The target was the cytotoxic translational repressor of a toxin-antitoxin stability system from Candidatus Desulfovibrio trichonymphae.

Target sequence: MWTVKIHKKVKKTLKAPPVPVQKAVELLTFELRAGGPVAGTWPNYGKLGDNKHHCHLKKGKPAYVAVWLEVKKETQTIEVTYVGTHGKAPY

Starting nanobody, numbered sequentially along the chain: QVQLVESGGGLVQAGGSLRLACIASGRTDLIFAVAWFRQAPGKEREFVAAITVLTERTYYGESVKGRFTISRDNAKNTVYLQMNRLKPEDTAVYFCAAVLSYSLGLRNERVYAFWGQGTQVTVSS

The predicted pose of the binder on its target:
Amino acid sequence: MWTVKIHKKVKKTLKAPPVPVQKAVELLTFELRAGGPVAGTWPNYGKLGDNKHHCHLKKGKPAYVAVWLEVKKETQTIEVTYVGTHGKAPY
Amino acid sequence: QVQLVESGGGLVQAGGSLRLACIASGRTDLIFAVAWFRQAPGKEREFVAAITVLTERTYYGESVKGRFTISRDNAKNTVYLQMNRLKPEDTAVYFCAAVLSYSLGLRNERVYAFWGQGTQVTVSS
Repeated sequence: MWTVKIHKKVKKTLKAPPVPVQKAVELLTFELRAGGPVAGTWPNYGKLGDNKHHCHLKKGKPAYVAVWLEVKKETQTIEVTYVGTHGKAPY
Repeated sequence: QVQLVESGGGLVQAGGSLRLACIASGRTDLIFAVAWFRQAPGKEREFVAAITVLTERTYYGESVKGRFTISRDNAKNTVYLQMNRLKPEDTAVYFCAAVLSYSLGLRNERVYAFWGQGTQVTVSS
């Protein structure tokens, strides 16, 4: 089982997206806790290098994405660093 | 295993406020969501509110929406229920409950595997 943290900056804005996106974040974070940082069943899932991962949170427009880091392999810790529209994503 | 202890119940006059606390111990790292339910004598247990631990998404029963607020203190493994503008109809035993696995049915009492002993809230006119 993995430790999942949500960066405080992200936590402050988790209620701004539409409800379906909020529910997607909820499901994604639970799945990351259970199975680790690889979320291959999620739309457009990919690695961004340097232990960085992303996926889309819903199909269609506007595109919402999540970005997370595998913080340390030995501690099995993931930090969600971005939830928001694709245009502002840090990649 | 998770243990839940409620506190903050008591007697209050109609229009008043009360704050309940649900303190979790044991495998609290596994908790997905915490909820409050209530049961008045002779009535079915009723969903009051729920909160998810990681994303803090909240859910409310229709009879309490706008008057009650559920919140969580990350550092203390504690979930609060702030009850404002209390009515005699809010009189009940209030139970804290927890579930450790992802669930879509957080309003359904059958989802919750772990329960506190309950705390009495009495609202007088």

All structures and binding effects described here were computed rather than measured.

## Variant 1: F32L and T55N

With F32L in CDR1 and T55N in CDR2, the nanobody was predicted to bind worse than the starting design, which remained the reference. Binder F32 had rested against target F30, and binder T55 against target L14, V25 and E26. The variant could not be placed reliably on the target. Losing an aromatic ring and putting a polar amide beside hydrophobic residues were both plausible costs, but the pair did not separate them.

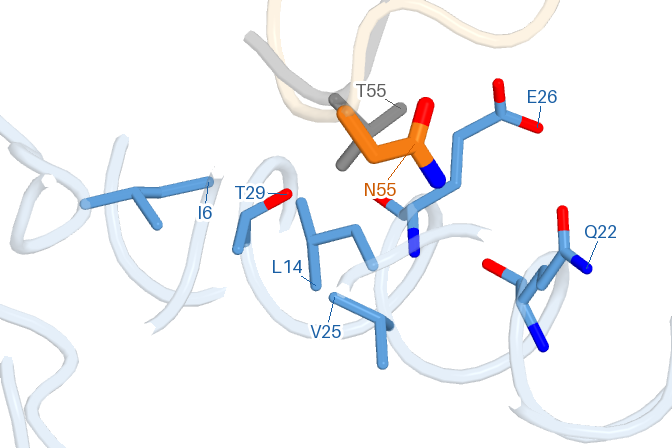
T55N overlaid on the reference pose near target L14, V25 and E26, with the old side chain in gray, the new one in orange and target residues in blue. These views use one predicted model apiece and draw its polar contacts as dashes; the text goes by what most predictions agree on, which may be fewer bonds.

## Variant 2: S101T

The CDR3 mutation S101T left predicted binding essentially unchanged and was not retained. Serine only grazed target F30, as did threonine, so the added methyl group apparently found little to engage.

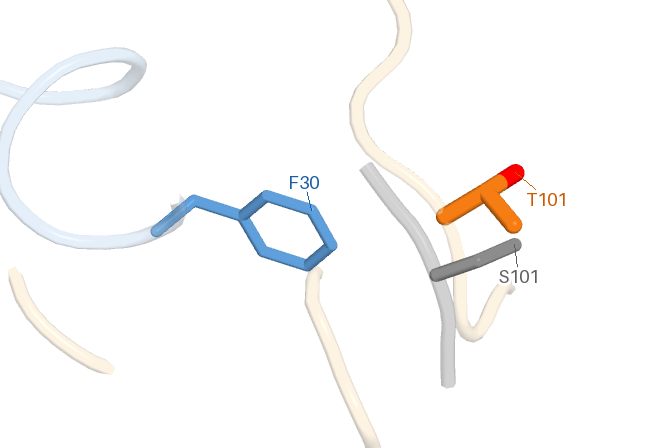
S101T beside target F30.

## Variant 3: F32L

F32L alone had a negative predicted effect. The reference's contact between binder F32 and target F30 gave way to a complex with no dependable arrangement. Leucine is hydrophobic but lacks a flat aromatic face, which suggested that ring against ring packing mattered here. This mutation was enough to produce a loss like that of variant 1, leaving the effect of T55N unknown.

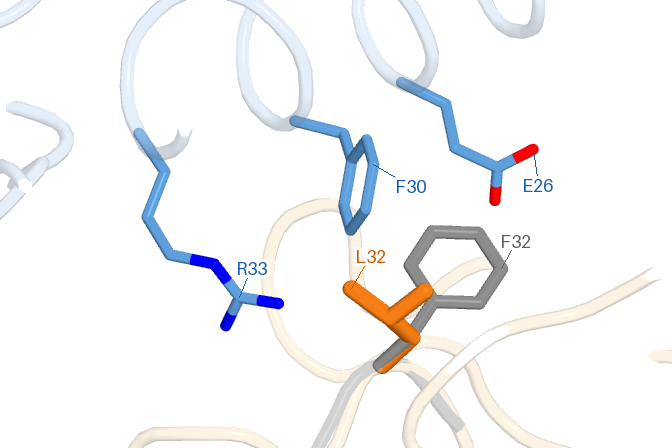
F32L superimposed on the reference pose, with target E26, F30 and R33.

## Variant 4: L30I and T52W

Combining L30I in CDR1 with T52W in CDR2 gave a poorer predicted binder. In the reference, binder L30 lay against target M1 and formed a backbone hydrogen bond to target R33, while binder T52 made marginal contact with target E26. The variant's position on the target was uncertain. Isoleucine's branch near the backbone might have disturbed CDR1, or tryptophan might have been too large for its site, but neither was tested alone.

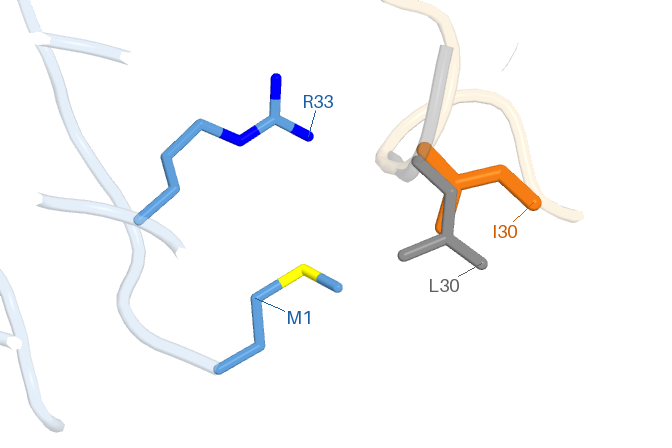
L30I with target M1 and R33.

## Variant 5: I31E and F32V

The neighbouring CDR1 mutations I31E and F32V were together predicted to diminish binding. Binder I31 had only brushed target R33, and a glutamate could in principle have paired with that arginine, but no trustworthy binding mode emerged to show it. Valine also removed the ring that had met target F30. That loss was consistent with F32L, although a cost from I31E could not be excluded.

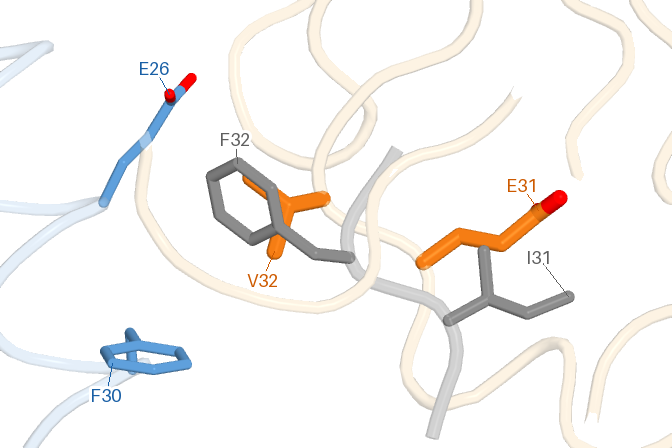
I31E and F32V near target E26 and F30.

## Variant 6: L100M

L100M, in CDR3, was predicted to bind about as well as the reference. Leucine had skirted target F30 and R33, and methionine kept only the faint contact with F30. Elsewhere, binder L54 gained packing against target V4 while binder T55 lost it against target V25. Exchanging hydrophobic side chains at this peripheral position seemed to matter little, and the mutation was not kept.

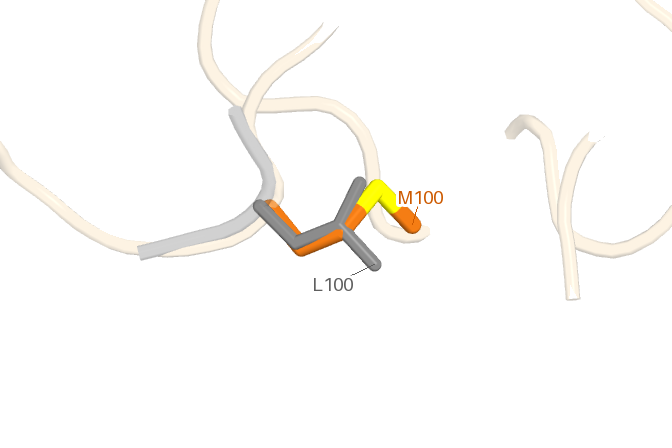
L100M, with no target residue close enough to be drawn.

## Variant 7: T58I and Y102G

The predicted effect of T58I in CDR2 together with Y102G in CDR3 was negative. Binder T58 had scarcely reached target K15, whereas binder Y102 had spread across target E26, L27 and F30. The variant had no well-defined placement. Glycine removes the side chain and loosens the backbone, making Y102G the likelier cause, though its effect was not isolated.

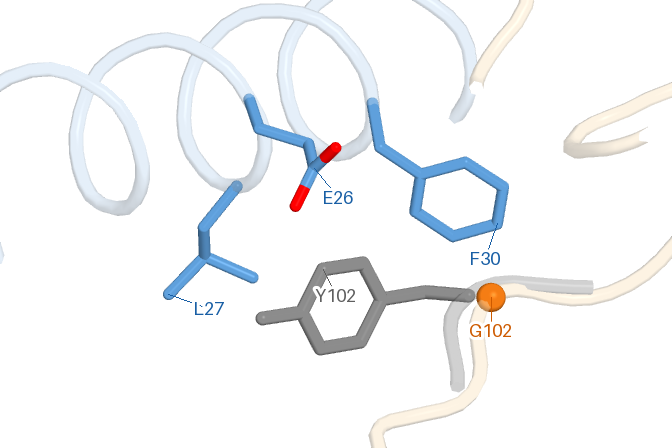
Y102G overlaid on the reference pose beside target E26, L27 and F30.

## Variant 8: T55M

T55M made no appreciable difference to predicted binding. Methionine preserved threonine's contacts with target L14, V25 and E26 and extended to target Q22, while binder L54 picked up target I6. The site evidently had room for a longer, flexible side chain, but the added contacts brought no advantage, and T55 was kept.

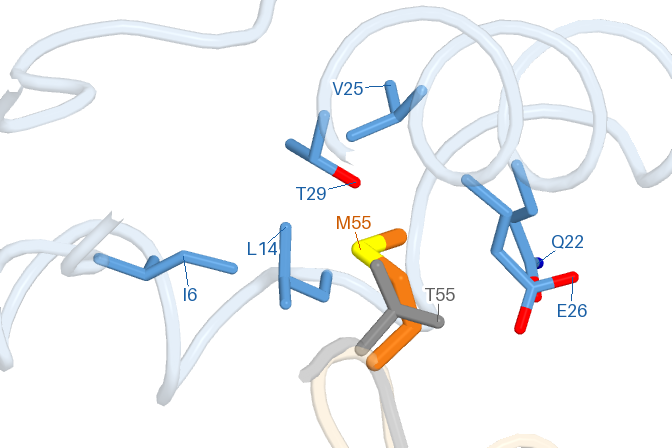
T55M among target L14, Q22, V25 and E26.

## Variant 9: S101I

S101I was likewise neutral in the prediction, and the reference stood. Isoleucine remained at the fringe of target F30, just as serine and threonine had. Its greater hydrophobicity probably went unused because this binder position lay too far from the target to bury it.

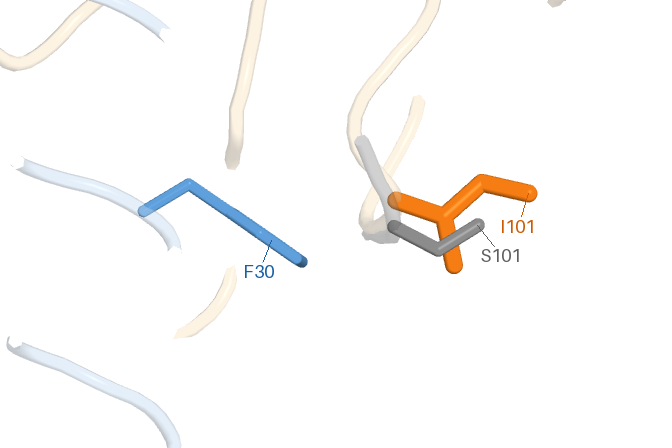
S101I beside target F30.

## Variant 10: L54R

The CDR2 variant L54R was predicted to bind worse. Leucine had packed against target T29, whereas the arginine variant could not be docked with confidence. The surrounding target surface, including V4, I6 and F30, was largely nonpolar and probably a poor environment for a long, charged side chain.

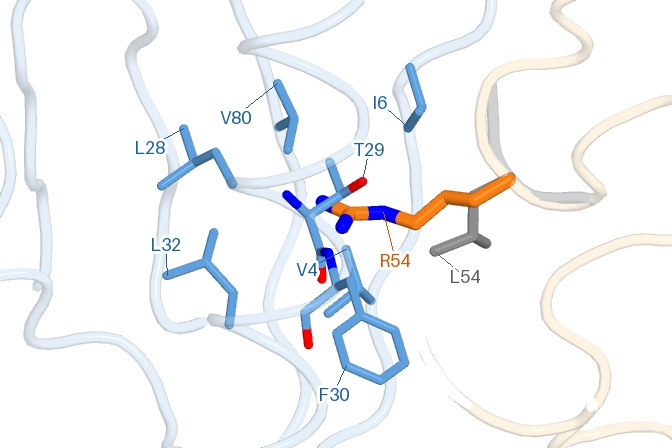
L54R superimposed on the reference pose, with nearby target residues including V4, I6, T29 and F30.

## Variant 11: L54I and T58P

L54I and T58P, both in CDR2, produced a much better predicted binder, which became the reference. Where binder L54 had packed only against target T29, I54 also engaged target V4, I6 and R33. Binder P58, like the threonine before it, made only slight contact with target K15. Beyond the mutated sites, binder Y59 gained a hydrogen bond to target E26, and binder R57 lost its packing against target K23.

Isoleucine's shape appeared to suit the nonpolar patch where the target's strand met its helix. Proline restricts the backbone and might also have steadied the loop, so the gain could not be assigned to either mutation alone.

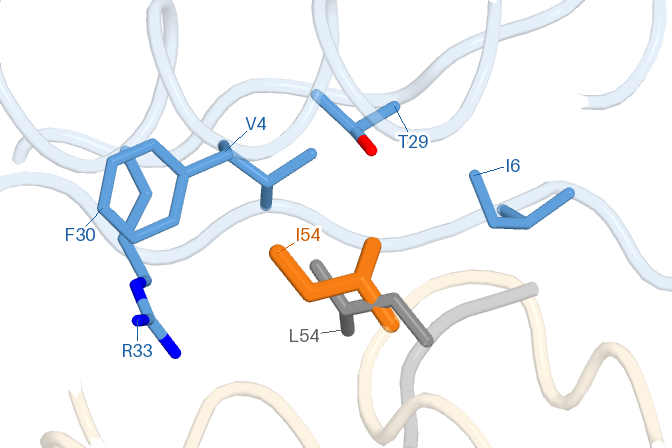
L54I with target V4, I6, T29, F30 and R33.

## Variant 12: Y102L

Introduced into the new reference, Y102L had a strongly negative predicted effect. Tyrosine had covered target E26, L27 and F30, but with leucine no reliable complex was obtained. Hydrophobicity alone thus seemed insufficient, and the broad ring, perhaps with its hydroxyl, was probably needed to span this stretch of helix.

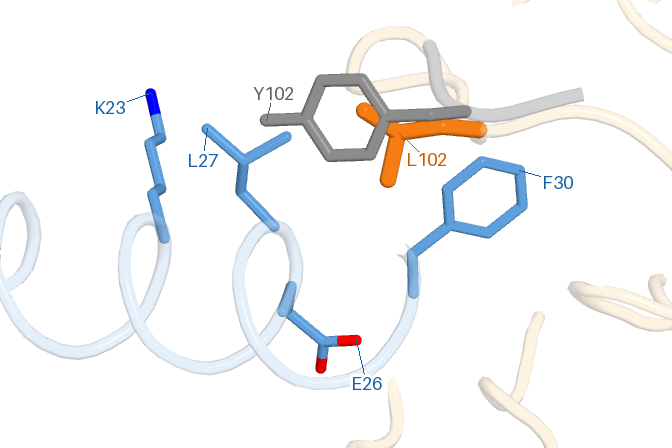
Y102L near target K23, E26, L27 and F30.

## Variant 13: T52R

T52R was predicted to diminish binding sharply. Threonine had lain just within reach of target E26, so arginine might have been expected to form a salt bridge, yet the variant's binding mode was left unresolved. A long side chain may not have fitted in this part of CDR2, an interpretation also compatible with the earlier variant containing T52W.

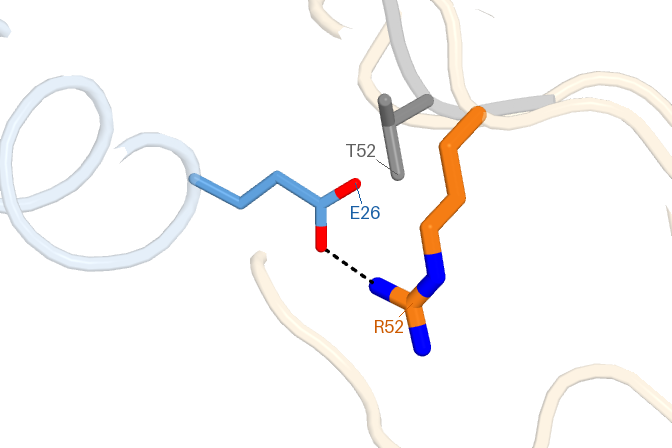
T52R beside target E26.

## Variant 14: Y102W

The Y102W variant was a poorer predicted binder than the reference. Tryptophan retained tyrosine's packing against target L27 and F30 but lost that against target E26. Unlike leucine, it supported a defined complex, suggesting that an aromatic ring met part of the requirement while tyrosine's particular shape and polarity fitted more closely.

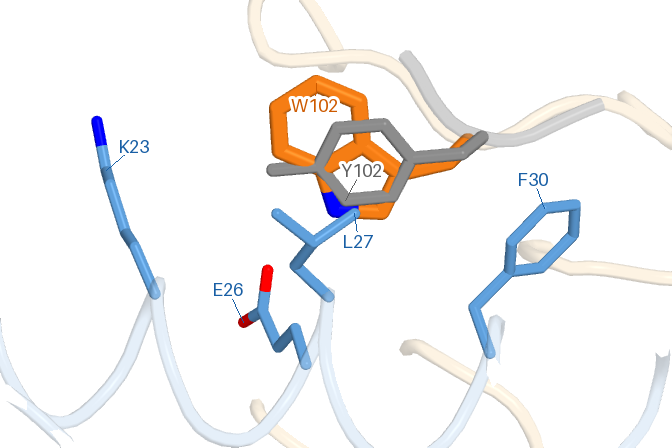
Y102W with target K23, E26, L27 and F30.

## Variant 15: F32Y

F32Y was predicted to boost binding and was carried forward with L54I and T58P as the reference. Tyrosine packed against target F30 as phenylalanine had, preserving the ring that leucine and valine lacked. The contacts changed instead in CDR2, where binder T52 and T55 gained hydrogen bonds to target E26. Binder Y59 gave up its own bond to E26, and T55 no longer packed against target V25. The new hydroxyl had no identified partner, so the benefit may have been indirect, through a small adjustment of the interface.

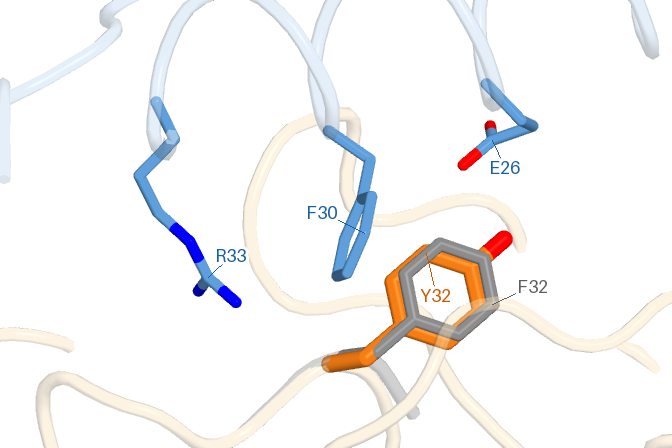
F32Y with target E26, F30 and R33.

## Variant 16: R57L

With R57L in CDR2, the nanobody was predicted to bind worse, and arginine was retained. Binder R57 had hydrogen bonded to target Q22 and lain against target E26. Leucine kept the E26 packing and added target L14 and K15, but could not form the hydrogen bond. The extra packing apparently did not compensate for losing that bond and a positive charge near the glutamate.

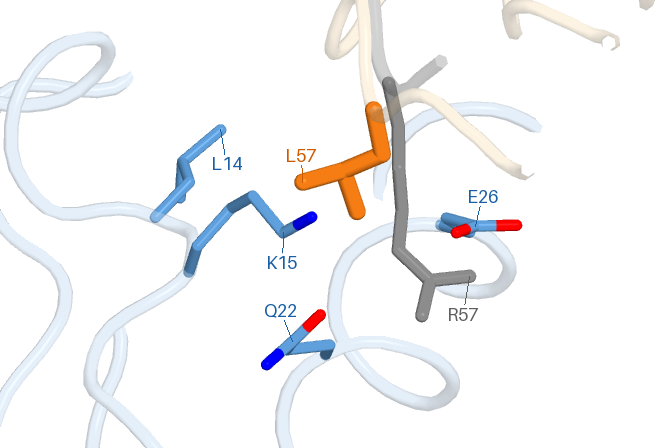
R57L among target L14, K15, Q22 and E26.

## The final design

The best design overall was variant 15, carrying F32Y, L54I and T58P. It was predicted to bind far better than the starting nanobody, although its modelled interface was only moderately confident.

Final nanobody sequence: QVQLVESGGGLVQAGGSLRLACIASGRTDLIYAVAWFRQAPGKEREFVAAITVITERPYYGESVKGRFTISRDNAKNTVYLQMNRLKPEDTAVYFCAAVLSYSLGLRNERVYAFWGQGTQVTVSS

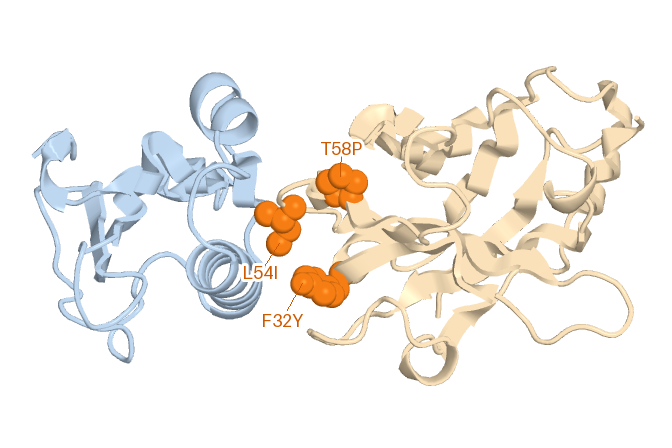
The final complex, with the target in pale blue, the binder in pale orange and the side chains that differ from the start as orange spheres.

## What the predictions favored

The predictions favored a binder that covered the target helix around E26 and F30 with aromatic rings. Tyrosine was the preferred residue at binder position 32, against target F30, and at position 102, across target E26, L27 and F30. CDR1 was further held by backbone hydrogen bonds from binder D29, L30 and I31 to target R33, with L30 also resting on target M1.

In CDR2, the favored arrangement placed a branched hydrophobic side chain at position 54, against target V4, I6, T29 and R33. Isoleucine there was supported only in combination with P58, which packed against target K15 in the final model. The rest of the loop was largely polar. Binder T52 and T55 hydrogen bonded to target E26, R57 hydrogen bonded to target Q22, and E56, which was never varied, formed a salt bridge with target K11. Position 55 also tolerated methionine in the starting design, and the substitutions tried at peripheral positions 100 and 101 changed little.

The changes to avoid, according to these predictions, were replacing the rings at binder positions 32 and 102 with aliphatic side chains, enlarging Y102 to tryptophan, introducing arginine at 52 or 54, and trading the hydrogen bond of R57 for hydrophobic packing.